Side-chain replacements in a minibinder against a gammaproteobacterial ester cyclase

The site on this ester cyclase from Gammaproteobacteria poses a problem of mixed chemistry. A strand edge offers backbone hydrogen bonds, the neighbouring surface is rich in leucine and isoleucine, and charged groups lie among them. A binder has to cover the hydrophobic parts without stranding the polar ones. All structures and changes in binding described here are computed, and none has been checked by experiment.

Target sequence: FHNVLHPGLSALQVEVLDQVAEDDKVTTRKRITGCHCGALLGIPATGRAVSIDVIDIVRVRDGQYVEHWGINSLPSLLAALRSD

Starting binder, 79 residues: GTYIRELTVKAKSLDELPDPSLRDLLYLMYFLRDGVRPPGDGDKVITAADLPNYSYTTHAVLDPDDGTYDVTFTFRRLN

This is the structural model for those sequences.
Amino acid sequence: FHNVLHPGLSALQVEVLDQVAEDDKVTTRKRITGCHCGALLGIPATGRAVSIDVIDIVRVRDGQYVEHWGINSLPSLLAALRSD
Amino acid sequence: GTYIRELTVKAKSLDELPDPSLRDLLYLMYFLRDGVRPPGDGDKVITAADLPNYSYTTHAVLDPDDGTYDVTFTFRRLN
């Protein structure tokens, strides 16, 4: 399953940029980076480094993620790659 | 009007993908290969080409009975 999930982005890395914790929640600002080195959802490879900005919140209980909320900029990336 | 559609999927593990936002991203990109068809009357498939016309958010909840996560993608059409 994991191998099927690499549709045109390689070298995916998660970089934590900022993190704030209060009570049982941790809010994280992240950047997911990769290479647009294959066809990405119908967009021919550009060879460019790309990034996706993320803000998420996890609720942690007994060392386990019990709930997660997220938003990210994939739609904006796709729009930008198509218009270029 | 406001147009909101939701897709909920079961996600089994974070063991090989320890970051939940990376998990959500990879699942969405996987589903966009064939297009996302959230439940709803008369709605077309959300394709990768159409995704920029939406905002989307994710919400995941641990199912305590079987240890899986219910991950809901909420799509809101922007126009």
């Amino acid at each position: 399953f994991h191998n099927v999930l690499h549709p045109g982005l390689s070298a995916l890395q998660v970089e934590v940029l900022d993190q704030v914790a209060e009570d049982d929640k941790v809010t994280t600002r992240k950047r997911i980076t990769g290479c647009h080195c294959g066809a990405l959802l119908g967009i021919p490879a550009t060879g460019r480094a790309v990034s996706i900005d993320v803000i998420d919140i996890v609720r942690v209980r007994d060392g386990q993620y019990v709930e997660h909320w997220g938003i990210n900029s994939l739609p904006s990336l796709l729009a930008a790659l198509r218009s270029d | 009007g406001t147009y909101i559609r939701e897709l909920t999927v079961k996600a089994k593990s974070l063991d090989e993908l320890p970051d939940p936002s990376l998990r959500d991203l990879l699942y969405l990109m996987y589903f966009l290969r064939d297009g996302v068809r959230p439940p709803g009357d008369g709605d077309k498939v959300i394709t990768a080409a159409d995704l920029p016309n939406y905002s989307y958010t994710t919400h995941a909840v641990l199912d305590p009975d079987d240890g899986t996560y219910d991950v809901t993608f909420t799509f809101r059409r922007l126009n």

In this design, helix 1 lies across the target surface, helix 2 meets a target helix, and strand 2 pairs with the exposed edge. Every replacement is in the binder, and each candidate is built from and compared with the current lead, initially this design.

1. With p.Arg23Phe, p.Leu28Phe, p.Arg33Ala and p.Tyr54Phe, predicted affinity is much lower. In helix 1, Phe28 rests against target Leu74, which leucine only grazed, but Ala33 gives up target Pro7 and Phe23 loses a faint contact with target His68. Phe54, like the tyrosine, just brushes target Pro75. Binder Ser21 also loses its hydrogen bond to His68, so one new hydrophobic contact seems poor compensation.

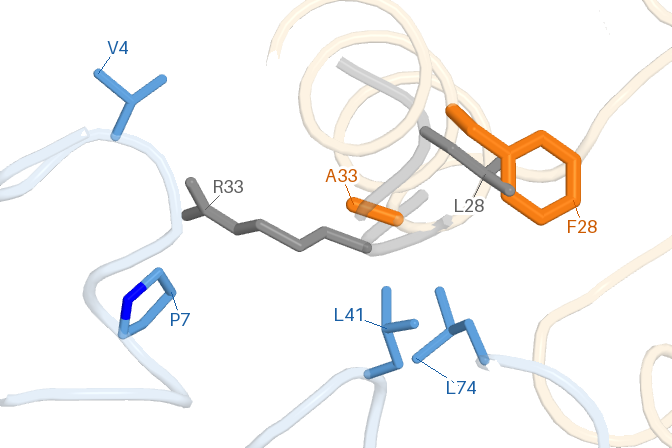
Replacements p.Arg33Ala and p.Leu28Phe near target Pro7, Leu41 and Leu74, with old side chains gray, new ones orange and target residues blue. These views use one predicted model apiece and draw its polar contacts as dashes; the description keeps to bonds found in a majority of the models.

2. The candidate carrying p.Pro20Gln, p.Ser21Lys and p.Met29Val comes out far behind in the prediction. At the start of helix 1, Pro20 sat against target Tyr65 and His68, while Ser21 hydrogen-bonded to target Asp56 and His68. Their longer successors make only glancing contacts, and binder Asp19 loses its salt bridge to target Lys30. Val29 trades target Leu9 for Leu41. The polar cluster probably has little room for long side chains.

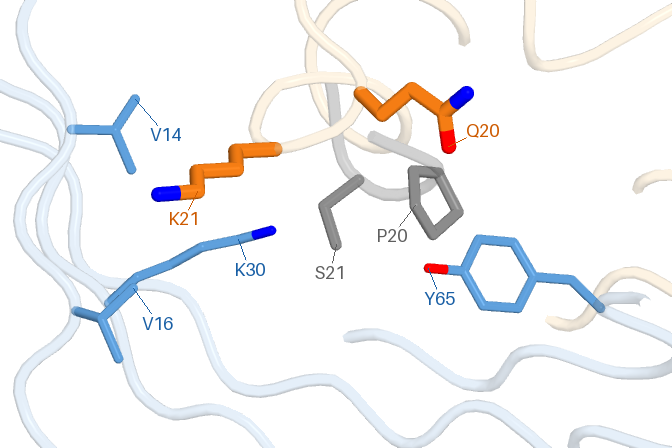
Replacements p.Ser21Lys and p.Pro20Gln near target Val14, Lys30 and Tyr65, with the old binder laid onto the new pose.

3. Combining p.Leu17Tyr, p.Leu26Met, p.Ala60Ser and p.Leu62Tyr is predicted to be advantageous. Tyr17, in the loop before helix 1, reaches target Phe1, and flexible Met26 adds target Leu12 to the existing contact with Leu5. On strand 2, Ser60 and Tyr62 preserve the backbone bonds to target His68 and Val66, and nearby binder Tyr69 gains a hydrogen bond to target Gln64. Wider coverage with intact pairing may explain the gain, though no replacement is isolated. This candidate becomes the current lead.

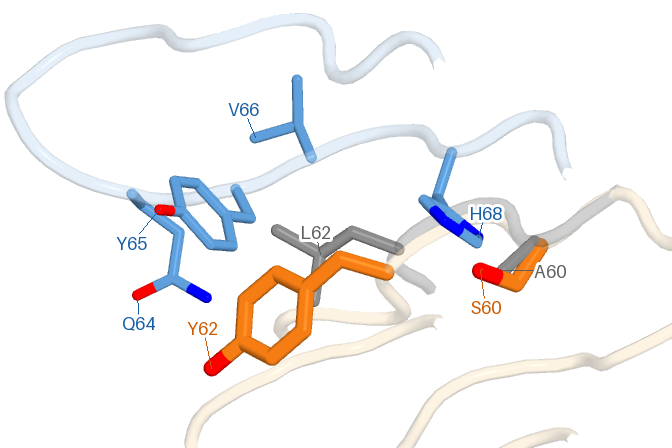
Replacements p.Leu62Tyr and p.Ala60Ser beside target Gln64, Tyr65, Val66 and His68.

4. After p.Pro18Ser, p.Asp24Glu, p.Met26Leu and p.Thr58Asp, the binder is much less likely to bind, by the model. Ser18 loses a faint contact with target Tyr65, the longer Glu24 no longer hydrogen-bonds to target His68, and Leu26 lets go of target Leu12. Asp58 keeps the backbone pairing with target Gly70 and adds bonds to Gly70 and His68. These may not repay the cost of taking a carboxylate out of water.

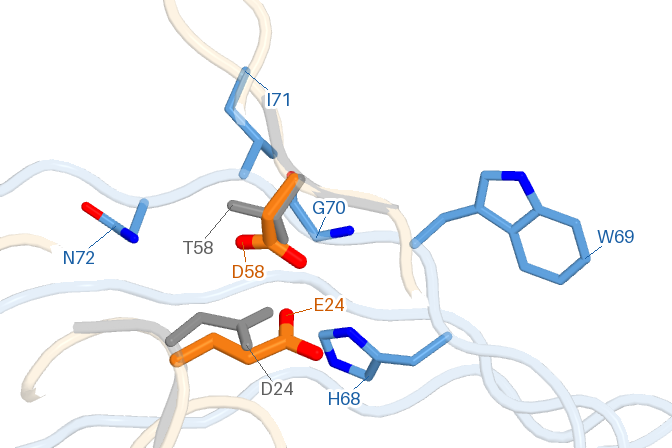
Replacements p.Thr58Asp and p.Asp24Glu along target His68 to Asn72.

5. Introducing p.Arg23Val, p.Asp24Ser, p.Leu32Ala and p.Ala48Leu lowers predicted affinity sharply. Val23 leaves target His68, and Ser24 fails to hydrogen-bond to it. Target Leu41 is largely uncovered, because Ala32 hardly reaches it and Leu48, in helix 2, lies against target Leu78 and Arg82 instead. Binder Ser21 also switches from target Asp56 to Lys30, so both ends of helix 1 appear disturbed.

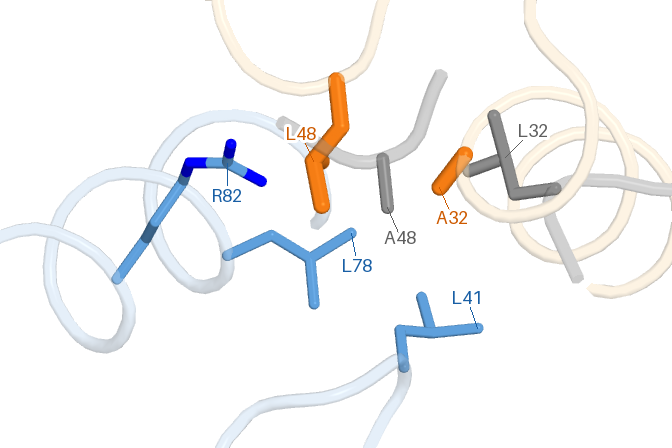
Replacements p.Ala48Leu and p.Leu32Ala near target Leu41, Leu78 and Arg82.

6. The set p.Ser13Ala, p.Leu14Lys and p.Tyr62Phe is predicted to be tolerated, leaving the current lead in place. Position 13 has no lasting target contact either way, and Lys14 drops the leucine's contact with target Tyr65. Phe62 retains the tyrosine's fit against target Gln64 and Val66, suggesting that the hydroxyl is dispensable. Binder Asp24 loses its bond to target His68 at no evident cost.

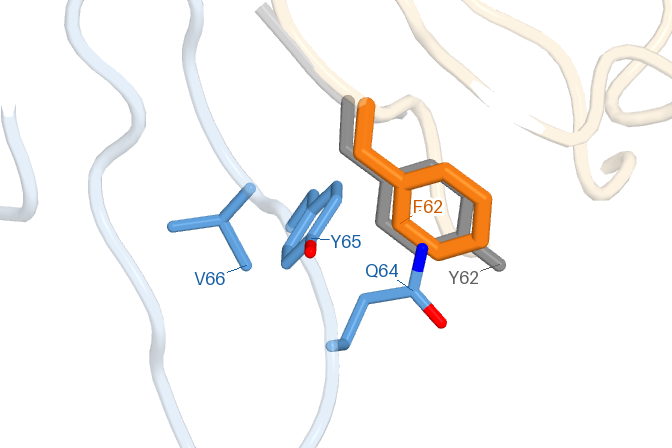
Replacement p.Tyr62Phe beside target Gln64, Tyr65 and Val66.

7. Together, p.Tyr17Ser, p.Pro20Ser and p.Tyr62Gln are predicted to be severely damaging. The model cannot place this binder reliably, so only the old contacts are informative: Tyr17 with target Phe1, Pro20 with target Tyr65 and His68, and Tyr62 with target Gln64 and Val66. Exchanging these rings for polar side chains plausibly removes too much nonpolar surface.

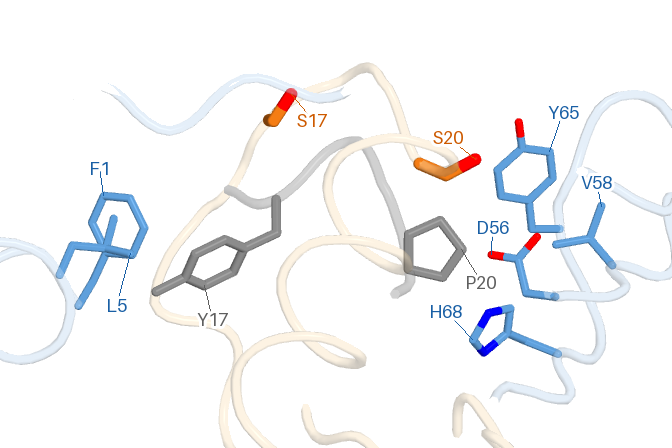
Replacements p.Pro20Ser and p.Tyr17Ser near target Phe1, Tyr65 and His68, with the variant laid onto the earlier pose.

8. With p.Tyr17Asp, p.Asp24Leu, p.Met29Ile and p.Tyr56Trp, the candidate falls far behind in the prediction. Asp17 abandons target Phe1, and Leu24 cannot hydrogen-bond to target His68. Branched Ile29 moves from target Leu9 and Leu74 to Pro7, Leu40 and Leu41, while Trp56 reproduces the tyrosine's contacts with target Asn72 and Pro75. Binder Pro20 and Ser21 also lose their hold on His68, which may be the more serious change.

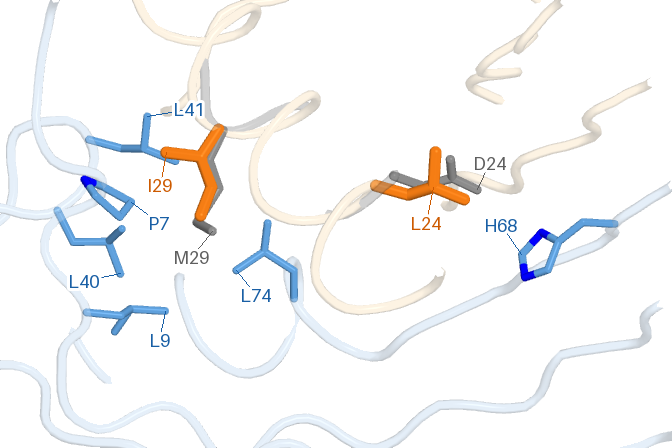
Replacements p.Met29Ile and p.Asp24Leu near target Pro7, Leu9, Leu41, His68 and Leu74.

9. Predicted affinity is far lower with p.Ser21Val, p.Pro52Leu, p.Thr57Ile and p.Thr58Asn, and no dependable pose emerges. Valine has no hydroxyl to offer target Asp56 and His68. Previously, Pro52 in helix 2 met target Ala79, Thr57 lay against target Ile71, and Thr58 paired with target Gly70. Asparagine favors strands less than threonine, but any of these changes could contribute.

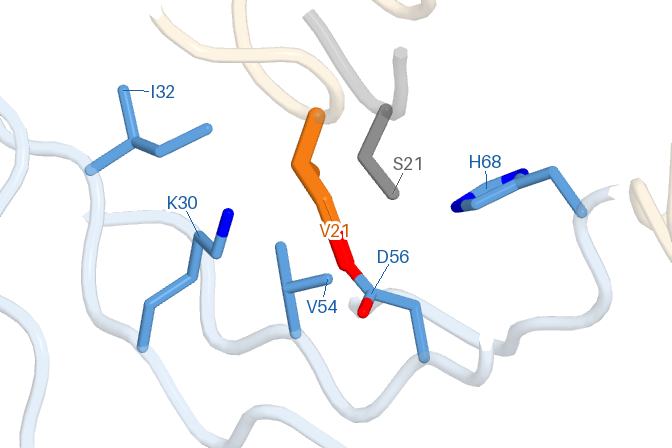
Replacement p.Ser21Val near target Lys30, Asp56 and His68.

10. By the model, p.Pro20Gly, p.Asp24Glu, p.His59Val and p.Tyr62Gln make binding much less likely. The binder's placement is uncertain. Glycine removes the ring that met target Tyr65 and His68, and glutamate lengthens another partner of His68. On strand 2, valine cannot reproduce His59's hydrogen bond to target Glu67 and offers less surface to target Trp69, while glutamine takes away the ring beside target Val66. The losses probably compound.

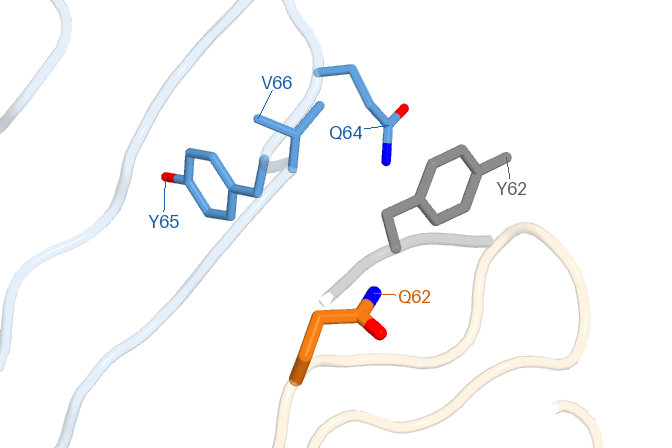
Replacement p.Tyr62Gln beside target Gln64, Tyr65 and Val66, with the variant laid onto the earlier pose.

11. The combination p.Leu14Ile, p.Arg33Lys and p.Tyr62Phe comes out about level in the prediction, and the current lead stands. Ile14 slips off target Tyr65, Lys33 only skims target Leu41 and His6, and Phe62 again maintains the contacts with target Gln64 and Val66. Positions 14 and 33 look peripheral in this background.

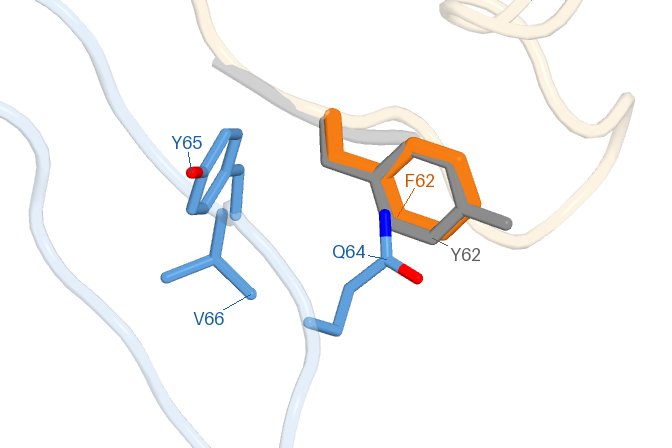
Replacement p.Tyr62Phe with target Gln64, Tyr65 and Val66.

12. For p.Tyr30Ala, p.Ser60Asn and p.Tyr62Val, the predicted damage is large. Neither residue at position 30 holds a steady target contact. Asn60 hydrogen-bonds to target Glu67 and the His68 backbone and touches target Trp69, but the backbone-to-backbone bond is gone. Val62 likewise loses its pairing with target Val66 and lies against Glu67. The strand seems to have slipped, and binder Ser21 loses its bond to His68 as well.

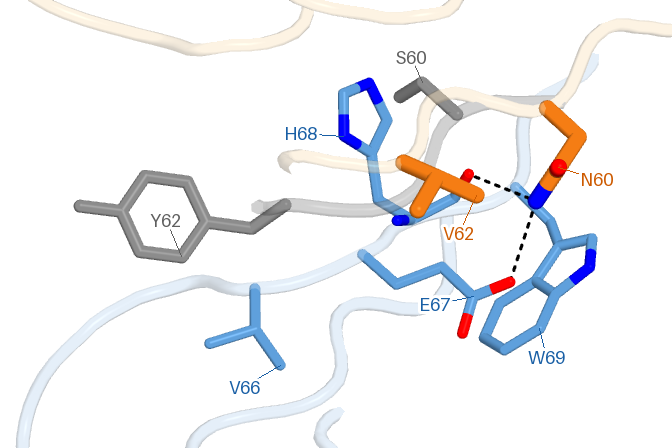
Replacements p.Ser60Asn and p.Tyr62Val along target Val66 to Trp69, with the old binder laid onto the new pose.

13. With p.Thr8Ile, p.Leu25Ile and p.Met29Leu, predicted affinity is higher. Ile8, on strand 1, stays clear of the target. In helix 1, Ile25 keeps target Ile52 and exchanges Leu74 for Asn72, while Leu29 keeps Leu74 and exchanges target Leu9 for Pro7. Binder Leu28 now settles onto Leu74 too, although binder Leu51 leaves it and the bond from binder Asp24 to target His68 disappears. A better hydrophobic fit is plausible, but the contacts do not settle the cause. This becomes the current lead.

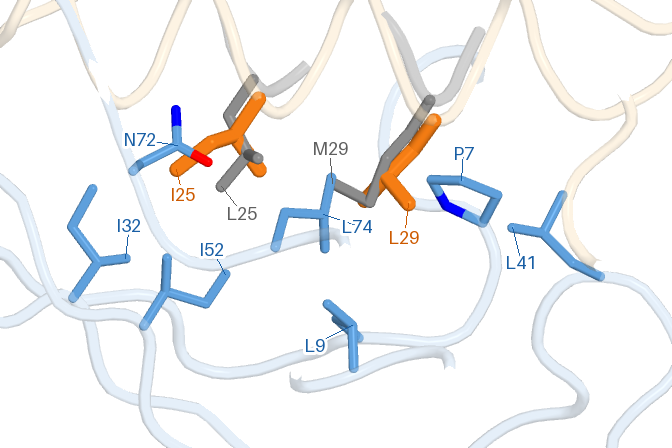
Replacements p.Met29Leu and p.Leu25Ile among target Pro7, Leu9, Ile52, Asn72 and Leu74.

14. The candidate with p.Tyr17His, p.Arg23Tyr, p.Leu29Ala and p.Thr58Arg is far less likely to bind, by the model, which finds no trustworthy pose. Tyr17 and Arg23 had only marginal contacts in the current lead. Likelier causes are alanine, too short to span target Pro7 and Leu74 as Leu29 does, and a bulky, charged arginine where strand 2 pairs with target Gly70.

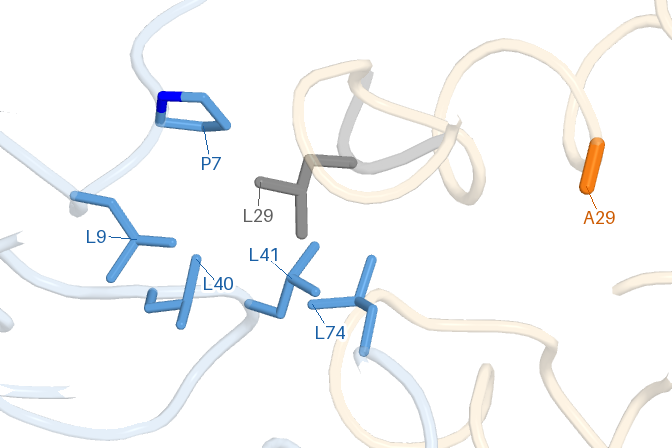
Replacement p.Leu29Ala near target Pro7, Leu41 and Leu74, with the variant laid onto the earlier pose.

15. Making p.Tyr17Leu, p.Tyr30Glu and p.Tyr62Phe puts the binder behind in the prediction. Leu17 still grazes target Leu5 but loses Phe1, Glu30 brings a charge near target Leu5 and His6, and binder Leu28 comes off target Leu74. Phe62 keeps its usual contacts and appeared in tolerated candidates, so suspicion falls on the other replacements, although their contact changes are small.

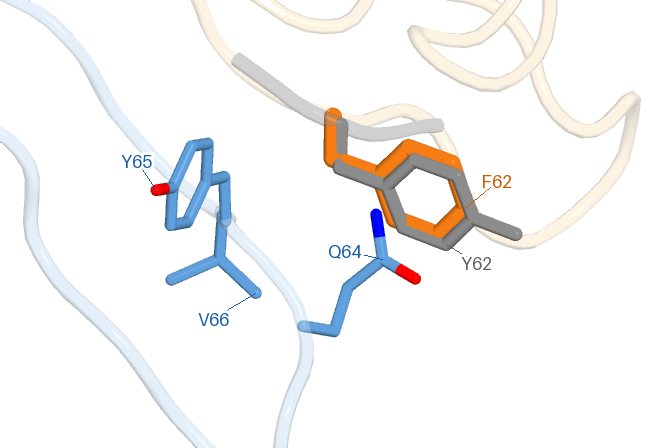
Replacement p.Tyr62Phe against target Gln64, Tyr65 and Val66.

16. With p.Leu29Trp, p.Leu32Phe and p.Leu51Tyr, predicted affinity drops steeply. Trp29 hydrogen-bonds to target His6 and covers Pro7 and Leu41, but leaves Leu74. Phe32 adds target Leu78 to Leu41, and Tyr51 shifts from target Pro75 to Leu78, bonding to its backbone. Meanwhile binder Ser21 loses its bond to target His68, and binder Ile25 leaves target Asn72. The larger rings may lever helix 1 out of position.

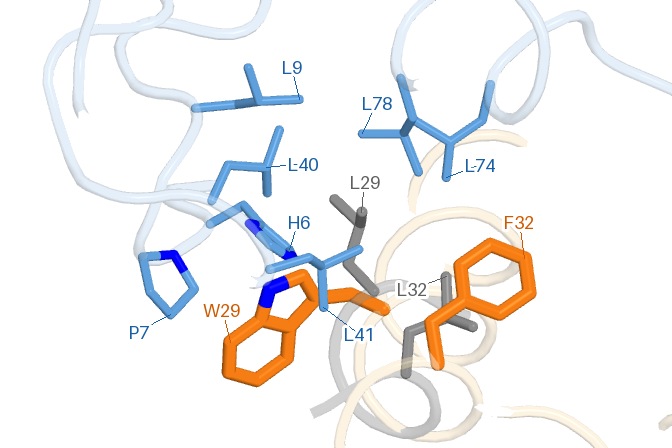
Replacements p.Leu29Trp and p.Leu32Phe near target His6, Pro7, Leu41, Leu74 and Leu78.

The best design overall is candidate 13, which comes out ahead of the start in the prediction and has a confidently modelled interface. It carries p.Thr8Ile, p.Leu17Tyr, p.Leu25Ile, p.Leu26Met, p.Met29Leu, p.Ala60Ser and p.Leu62Tyr.

Final sequence: GTYIRELIVKAKSLDEYPDPSLRDIMYLLYFLRDGVRPPGDGDKVITAADLPNYSYTTHSVYDPDDGTYDVTFTFRRLN

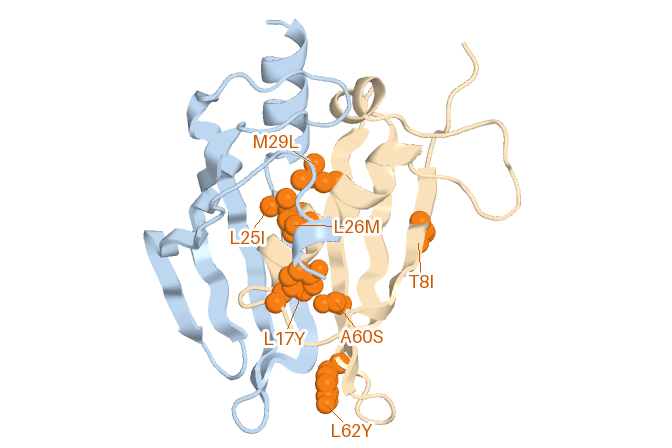
The whole final complex, with the target pale blue, the binder pale orange and side chains that differ from the start as orange spheres.

Since replacements always came in groups, preferences at single positions remain inferences. The predictions favor an intact strand pairing, with binder positions 58, 60 and 62 bonded to the backbone of target Gly70, His68 and Val66. That means threonine at 58, a small residue at 60 and an aromatic ring at 62, with binder His59 facing target Glu67 and Trp69 and binder Tyr56 facing target Asn72 and Pro75. They also favor a compact start to helix 1: Asp19 paired with target Lys30, Pro20 against target Tyr65, and Ser21 bonded to target Asp56 and His68.

Across target Leu5, Pro7, Leu41, Ile52 and Leu74, the model prefers medium-sized hydrophobic side chains at binder positions 25, 26, 28, 29 and 32. It disfavors candidates that shrink these to alanine or crowd them with rings, put a charge at 58, or disrupt the hydrogen bonds of Ser21, even when new contacts form elsewhere.